This site on an ester cyclase from an unclassified Massilia poses a mixed chemical problem. Arginines and glutamates, which are costly to strip of water, share the surface with leucines, a phenylalanine and loops rich in proline and glycine. A binder must cover the nonpolar patches without leaving buried charges unsatisfied.

The target sequence was: MNTVEHNKQLVRTLYEDCINGRDLDRLERLVAPDFVGPRGEHGPREFRATIQTVLTGFPGVRFELHDLFGEGDRVAVRWTFRALHGGPFAGHPPSHAEVRQEGNVIYQLRDGRIVRAWLQADRLGVLQQLGALPPSFVQPEPARPL

The starting design, a 93-residue minibinder, was: ELKKAITLYASSFNEAIDFAISVIREILEEYKDDDIFLNVDYDELVDEDGNYFLLITFTLVIFDGDDVTKTIYVTFFYDENKKTIKYTEYEDQ

Structure prediction before any mutation:
Amino acid sequence: MNTVEHNKQLVRTLYEDCINGRDLDRLERLVAPDFVGPRGEHGPREFRATIQTVLTGFPGVRFELHDLFGEGDRVAVRWTFRALHGGPFAGHPPSHAEVRQEGNVIYQLRDGRIVRAWLQADRLGVLQQLGALPPSFVQPEPARPL
Amino acid sequence: ELKKAITLYASSFNEAIDFAISVIREILEEYKDDDIFLNVDYDELVDEDGNYFLLITFTLVIFDGDDVTKTIYVTFFYDENKKTIKYTEYEDQ
């Protein structure tokens, strides 16, 4: 298996076996000690803590992978999940609302471990689905083009 | 568990931000000898009437070795039109 195919398999293992399978000890072994995550996580235990927050808030959650692409030391994944808000999440007690989310993540890998992740997902949309934020609220347009 | 829910006055976004920083500094001092990770979410929002809001959420994770022993969520919701901050503190173990 070449490096790109190995990296793609590692990211698939992360979601299917570690996250969906609730094997967070194995999750930590896939992540480099110098990992930097999209929310400022450093190292495996902080990445694990972020994942655990999701599993705690949505105990039945299962990530479904739709796209998985590899090039160089990067793997891109697009996933969705659907789950009931059955536990505390982000300071909100369980609402029992059904939540849907889509996420796009680019992972960077080095020597068979994840060293970086960039996530794009609608975090505010989750809060709206929980009833924690009114659906009419939006983010204003940036003052300058990107 | 909800620990605080307070409504306060602030004349501007900058005053609301300064208050949020002062609160989180006090909490961090309380946990200065602990092993922690802090995340900040900062959102500027507008409603359908054009009113502006600021939502700041601090997530403080406390570790004992590799185990999370406590997570604290501190949320500030500033309504620019009303000049009010809603400040909540929620603790999860």

All structures and effects described here came from computation, with nothing measured by experiment. Each candidate was made from the best design so far, called the baseline, and compared with it. Residues belong to the binder unless assigned to the target.

## Candidate 1: positions 46 and 73

Introduced into the binder, Val46 to Leu and Tyr73 to Phe gave a lower predicted affinity. On strand 2, Leu46 kept the backbone hydrogen bond to target Val138, but its packing moved from that residue to target Pro140. On strand 4, Phe73 still lay against target Ala90 and Gly91 without its hydroxyl. Either edit could have been responsible.

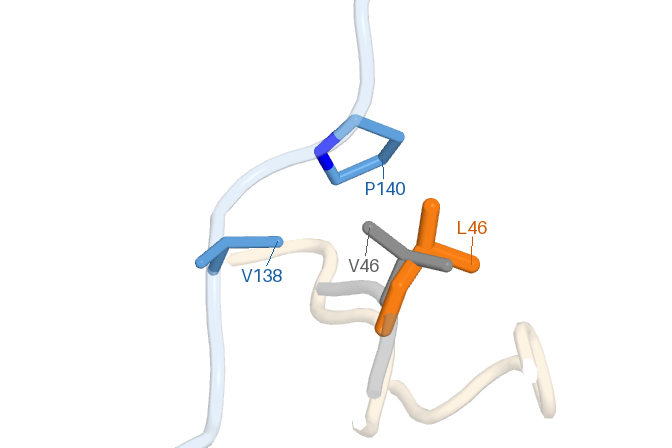
Val46 to Leu beside target Val138 and Pro140, with the old side chain gray, the new one orange and target residues blue. Only one of the repeated predictions is pictured each time, with dashes for its possible hydrogen bonds; only those that persist from model to model count as bonds in the text.

## Candidate 2: positions 63 and 73

Here is what Phe63 to Met and Tyr73 to Lys did: they sharply lowered predicted affinity. Phe63, on strand 3, had covered target Arg45, Glu46 and Ala49. Both edits traded a contacting ring for a flexible chain, but the complex was too uncertain to show new contacts.

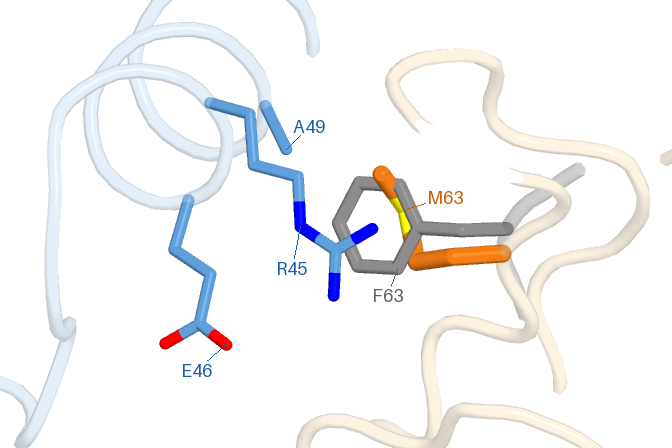
Phe63 to Met, laid onto the baseline's pose, with target Arg45, Glu46 and Ala49.

## Candidate 3: positions 35 and 92

Asp35 to Tyr with Asp92 to Tyr seemed to enhance affinity in the model. Position 35, on strand 2, exchanged its salt bridge to target Arg45 for packing against target Arg45 and Glu46 and a hydrogen bond to the glutamate. Asp66 took over the salt bridge. On strand 5, Tyr92 settled against target Pro88, which the aspartate had only grazed, while Tyr90 shifted from that proline to target Pro93. The rings plausibly added surface while the arginine stayed paired. Both edits were carried forward.

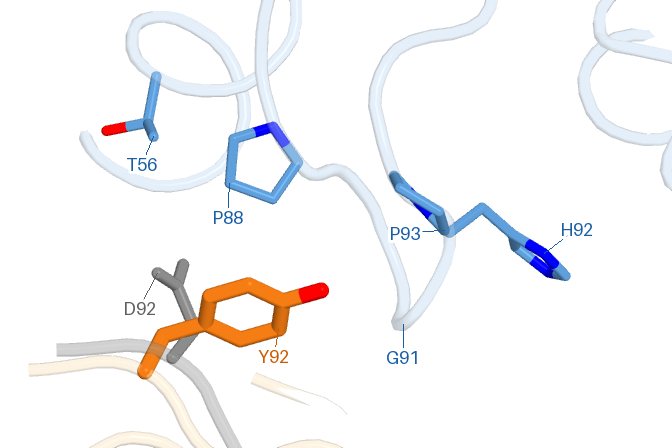
Asp92 to Tyr near target Thr56, Pro88 and Pro93.

## Candidate 4: positions 37, 53 and 92

With Phe37 to Trp, Phe53 to Trp and Tyr92 to Phe, predicted recognition of the target was much poorer. On strand 2, Trp37 kept target Glu41 and Glu46 but lost target Arg39 and Gly40, perhaps because the larger ring fitted less well. Trp53 still met target Phe137, and Phe92 added target Thr56, so the contacts hardly explained so large a drop.

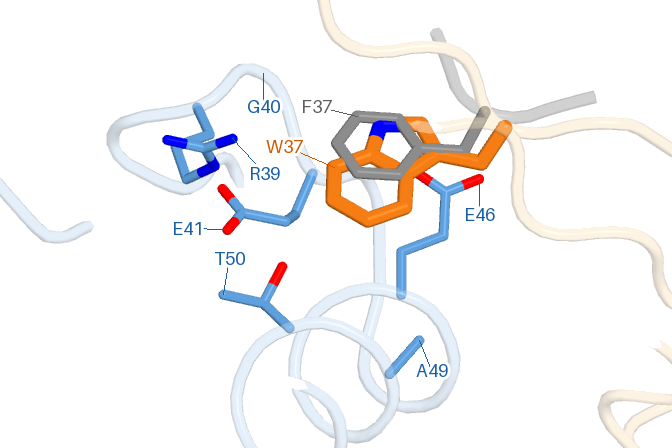
Phe37 to Trp among target Arg39, Gly40, Glu41 and Glu46.

## Candidate 5: positions 35, 44 and 46

With Tyr35 to Asp, Glu44 to Pro and Val46 to Gln, the design was expected to bind far more weakly than the baseline. Tyr35 had hydrogen-bonded to target Glu46, while Glu44 and Val46 had rested against target Pro140. No reliable arrangement emerged, leaving the roles of these strand 2 edits unresolved.

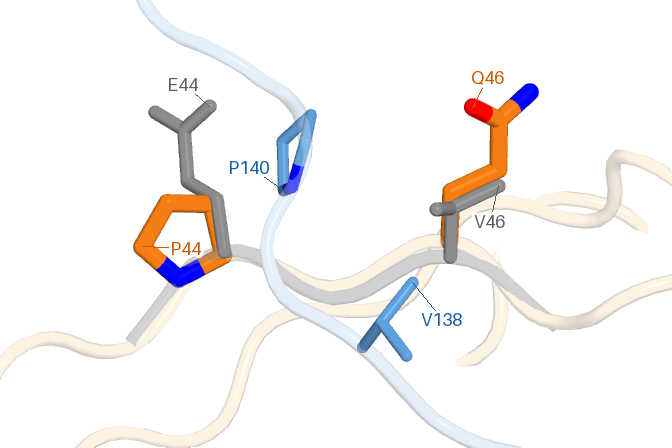
Val46 to Gln and Glu44 to Pro, laid onto the baseline's pose, with target Val138 and Pro140.

## Candidate 6: positions 37 and 41

After Phe37 to Leu and Asp41 to Ser, computed affinity sank far below the baseline. Leu37, like Trp37, lost target Arg39 and Gly40. Asp41, on the same strand, had formed salt bridges with target Arg39 and Arg123, which neutral serine could not replace. Either loss may have mattered.

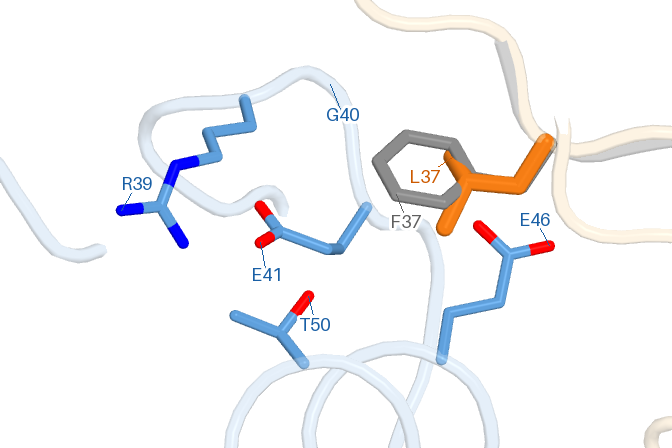
Phe37 to Leu among target Arg39, Gly40, Glu41 and Glu46.

## Candidate 7: positions 43 and 75

Introduced together, Asp43 to Phe and Thr75 to Asn improved predicted affinity. Position 43, on strand 2, gave up its salt bridge to target Arg123 and laid a ring against that arginine and target Leu124. Leu45 also gained target Leu124, and Leu55 and Phe77 reached target Leu133, suggesting a fuller hydrophobic cluster. On strand 4, Asn75 skimmed target Ala90, Gly91 and His92, where threonine had made no lasting contact. Both edits entered the baseline.

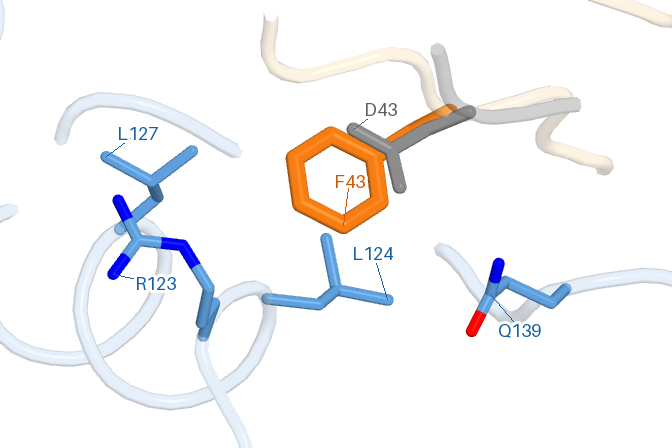
Asp43 to Phe beside target Arg123, Leu124 and Leu127.

## Candidate 8: positions 13 and 63

Phe13 to Asp and Phe63 to Trp kept predicted affinity about unchanged. Position 13, in helix 1, had no consistent target contact either way. Trp63 stayed against target Arg45 and traded target Glu46 for target Ala49, while Asp66 lost its salt bridge. A larger aromatic appeared tolerable here, but neither edit was kept.

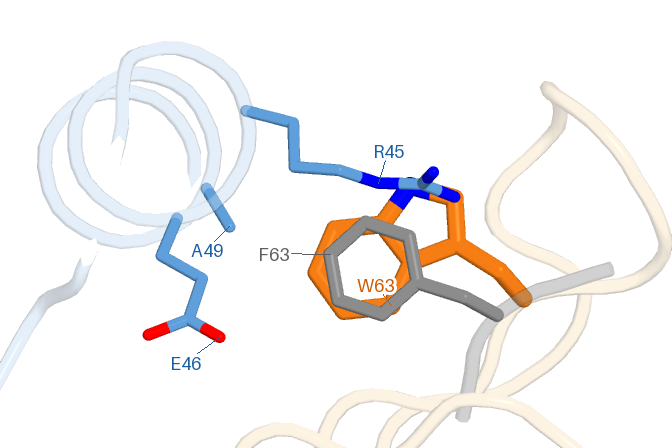
Phe63 to Trp beside target Arg45, Glu46 and Ala49.

## Candidate 9: positions 53 and 65

Phe53 to Leu with Gly65 to Asp seemed to diminish modelled affinity greatly. In its loop, Asp65 preserved the backbone hydrogen bond to target Arg45. On strand 3, Leu53 lost the ring's contact with target Phe137, and Leu45, Val46 and Asp47 each lost packing along the same target loop. That loop may have depended on aromatic support.

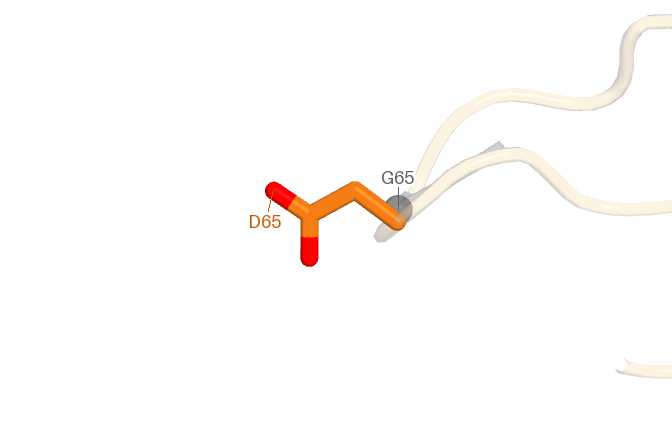
Gly65 to Asp, with no target residue near enough to draw.

## Candidate 10: positions 35 and 80

With Tyr35 to Ile and Glu80 to Leu, predicted recognition was far poorer. Isoleucine could not supply tyrosine's side-chain hydrogen bond to target Glu46, whereas Glu80, in a loop, had only brushed target Arg144. Position 35 was thus the likelier cause, though the binder could not be placed reliably.

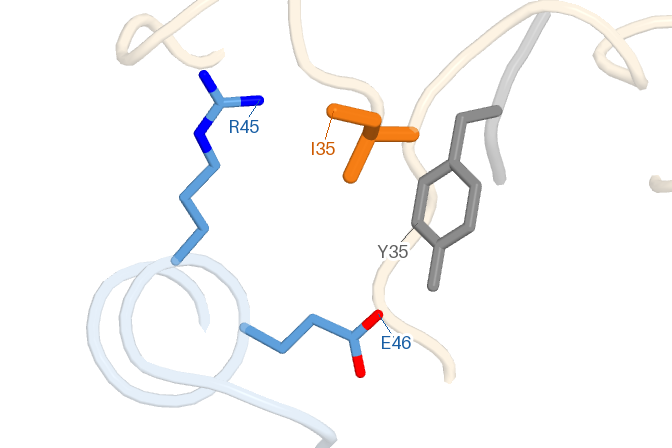
Tyr35 to Ile with target Arg45 and Glu46.

## Candidate 11: positions 45 and 47

Leu45 to Glu with Asp47 to Thr was expected to weaken binding considerably. Leu45, on strand 2, had nestled among target Leu124, Leu133 and Phe137, but glutamate kept only the phenylalanine, which position 47 no longer reached. Val46 also lost its backbone hydrogen bond to target Val138. A charge probably suited this greasy patch poorly.

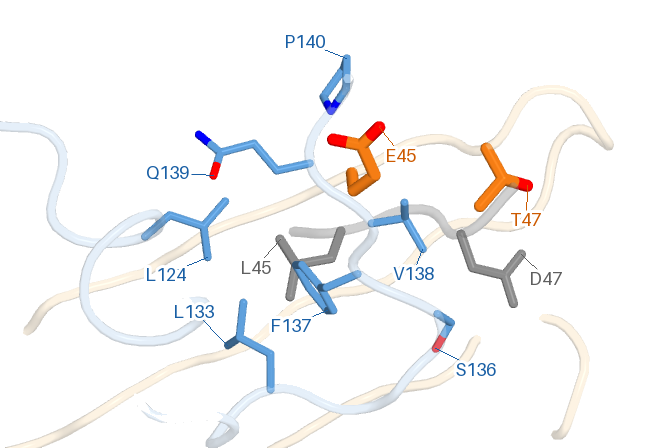
Leu45 to Glu and Asp47 to Thr near target Leu124, Leu133 and Phe137.

## Candidate 12: positions 37 and 63

With Phe37 to Tyr and Phe63 to Ala, predicted affinity fell far below the baseline. Tyr37 gained a hydrogen bond to target Thr50 but lost target Gly40. Ala63 scarcely reached target Arg45 and lost target Glu46. The new bond apparently did not repay the missing packing.

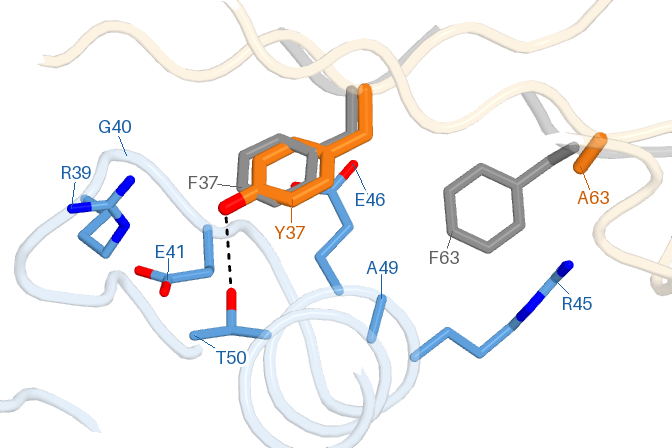
Phe37 to Tyr and Phe63 to Ala near target Gly40, Arg45, Glu46 and Thr50.

## Candidate 13: positions 45, 47 and 90

Leu45 to Phe, Asp47 to Thr and Tyr90 to Ser gave a severely compromised predicted affinity. Phenylalanine may have crowded the leucine's niche, and serine removed a ring that had covered target Gly91 and Pro93. Without a dependable model of the complex, both explanations remained conjecture.

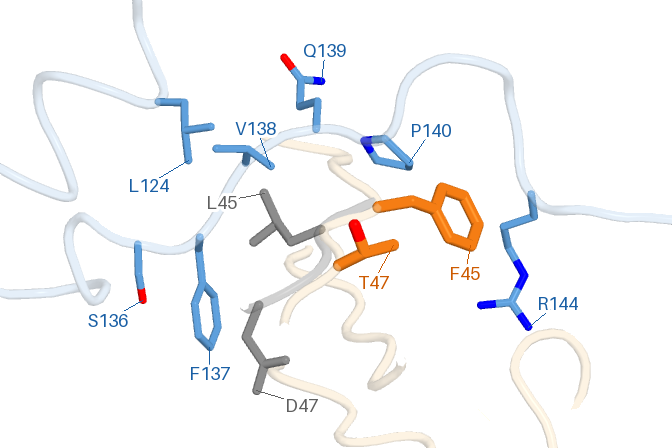
Leu45 to Phe and Asp47 to Thr, laid onto the baseline's pose, near target Leu124 and Phe137.

## Candidate 14: positions 44 and 68

Here is what Glu44 to Phe and Val68 to Leu did: they lowered predicted affinity. Phe44 pressed against target Pro140, which glutamate had only skirted in this baseline, but Tyr52 lost that proline and Phe63 lost target Glu46. On strand 4, position 68 remained at the fringe of target Ala49. The new ring may simply have displaced existing packing.

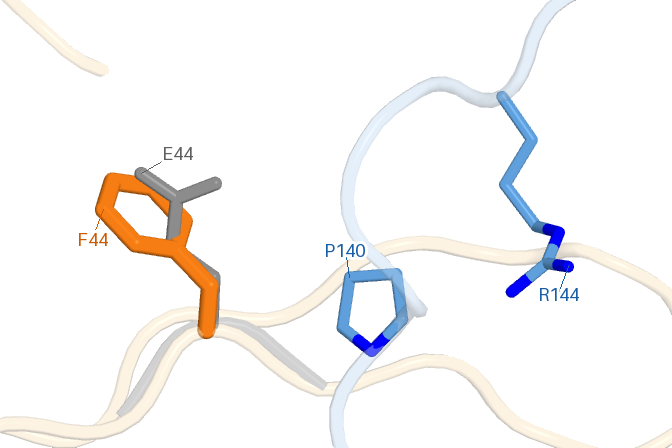
Glu44 to Phe near target Pro140 and Arg144.

## Candidate 15: positions 44, 46 and 61

Glu44 to Pro, Val46 to Gln and Val61 to Ile together seemed to enhance computed affinity. Pro44 sat against target Pro140, and Gln46 kept the backbone hydrogen bond to target Val138 while losing valine's packing. On strand 3, the longer Ile61 closed onto target Ala49, as did Phe63, while Phe37 traded target Gly40 for target Arg39 and Thr50. All three edits were kept. The same proline and glutamine had appeared in candidate 5, so the accompanying residues evidently mattered.

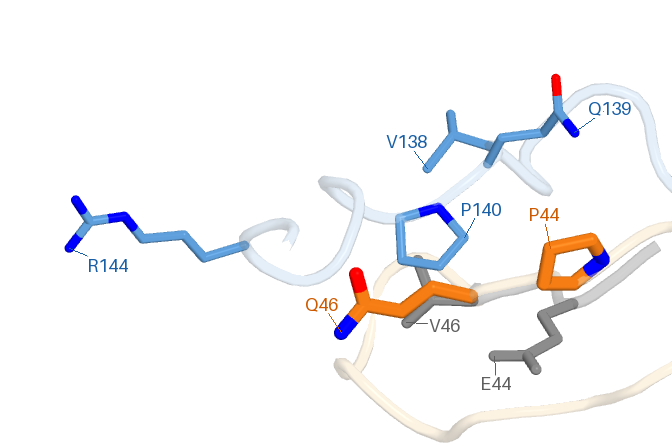
Val46 to Gln and Glu44 to Pro along target Val138, Gln139 and Pro140.

## Candidate 16: positions 46 and 92

With Gln46 to Val and Tyr92 to Phe, predicted recognition was essentially intact. Val46 kept the backbone bond and regained packing with target Val138, and Phe92 still covered target Pro88. Neither the amide nor the hydroxyl appeared essential, and the baseline stood.

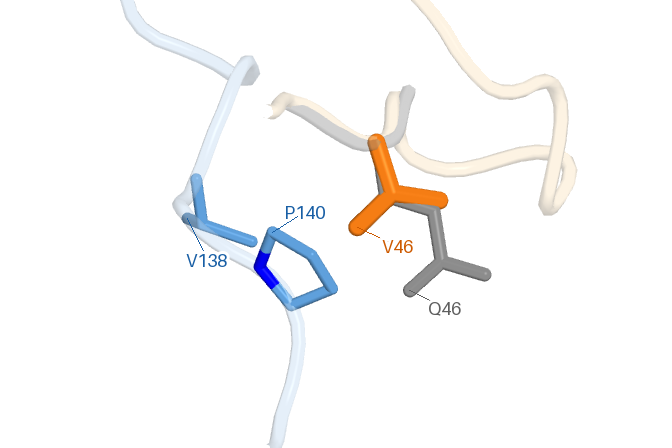
Gln46 to Val beside target Val138 and Pro140.

## Candidate 17: positions 55 and 63

Leu55 to Ile with Phe63 to Arg was expected to make binding far weaker. Leu55, on strand 3, had touched target Leu133. Arginine at 63 would have brought a positive charge near target Arg45, a plausible source of repulsion, but the modelled placement was too doubtful to confirm it.

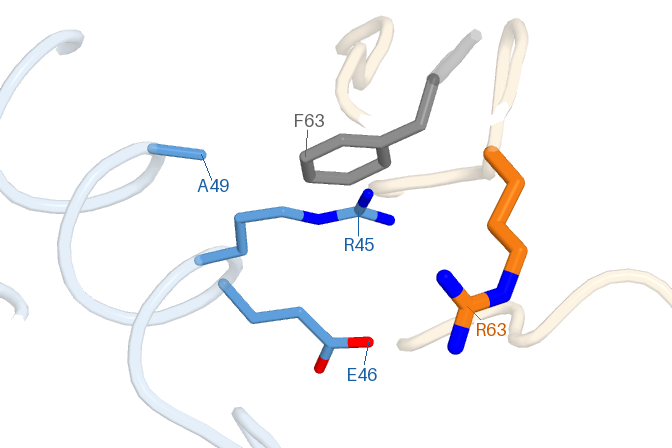
Phe63 to Arg with target Arg45, Glu46 and Ala49.

## Candidate 18: positions 35 and 39

After Tyr35 to Asp and Asn39 to Thr, predicted affinity sank below the baseline. Asp35 reclaimed the salt bridge to target Arg45, but Asp66 lost its own, and tyrosine's packing and hydrogen bond disappeared. On strand 2, Thr39 hydrogen-bonded to target Arg39, though no longer to its backbone. Moving the salt bridge probably offered little in return for the ring.

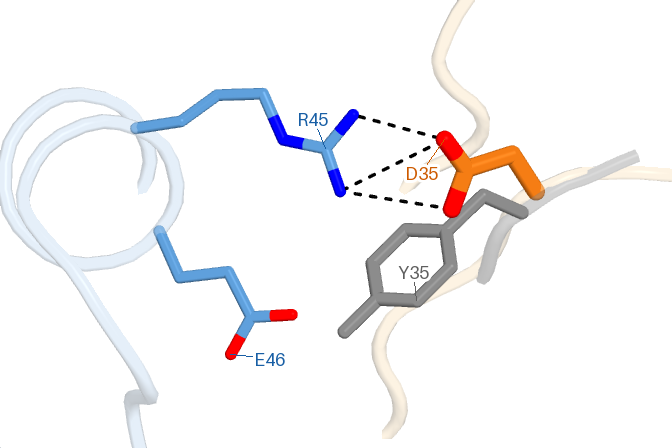
Tyr35 to Asp beside target Arg45 and Glu46.

## Candidate 19: positions 39 and 53

Introduced into the binder, Asn39 to Thr and Phe53 to His reduced predicted affinity. The more polar His53 still met target Phe137, but Leu55 lost target Leu133. As in candidate 18, Thr39 altered the hydrogen bond to target Arg39, and Phe37 slid from that arginine to target Gly40. The repetition cast suspicion on threonine without isolating it.

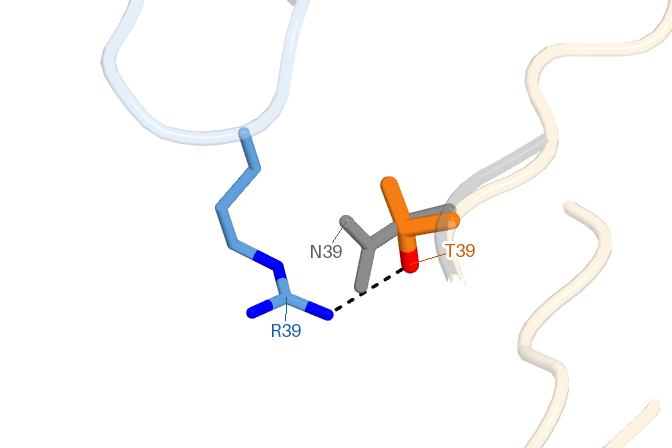
Asn39 to Thr beside target Arg39.

## What this target wants

The best design was candidate 15, predicted to be far better than the start. It carried Tyr35, Phe43, Pro44, Gln46, Ile61, Asn75 and Tyr92.

Its sequence was: ELKKAITLYASSFNEAIDFAISVIREILEEYKDDYIFLNVDYFPLQDEDGNYFLLITFTLIIFDGDDVTKTIYVNFFYDENKKTIKYTEYEYQ

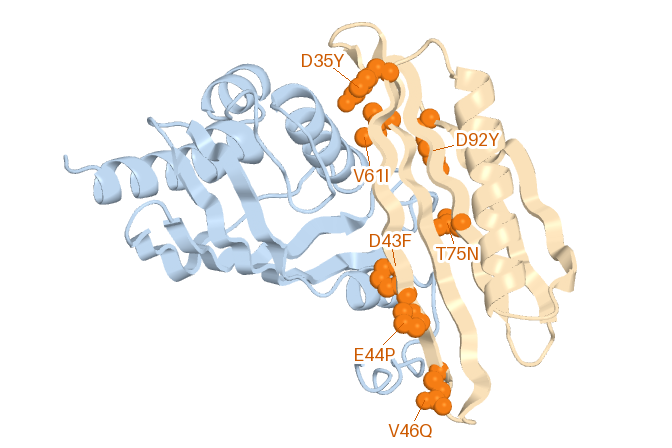
The final complex, with the target pale blue, the binder pale orange and side chains that differ from the start as orange spheres.

Because edits always came in groups, preferences at single positions remained inferences. Around target Arg45, Glu46 and Ala49, the predictions favored tyrosine at binder position 35, phenylalanine at 37, isoleucine at 61 and an aromatic at 63. Polar partners completed this region: Asp66 for target Arg45, Asn39 for the backbone of target Arg39, and Asp41 for target Arg39 and Arg123.

Over target Leu124, Leu133 and Phe137, they favored a hydrophobic cluster of Phe43, Leu45, Phe53, Leu55 and Phe77. Pro44 met target Pro140, and either valine or glutamine at 46 supplied the backbone bond to target Val138. Rings at 73, 90 and 92 covered the target loop from Pro88 to Pro93, with Asn75 bonding to its backbone.

The predictions disfavored candidates that replaced Tyr35, Phe37, Asn39, Asp41 or Phe53, put charge or extra bulk at 45, or removed the ring at 63, 73 or 90. Overall, they favored close-fitting rings and aliphatic side chains, even against charged target residues, with acidic partners retained for the target's arginines.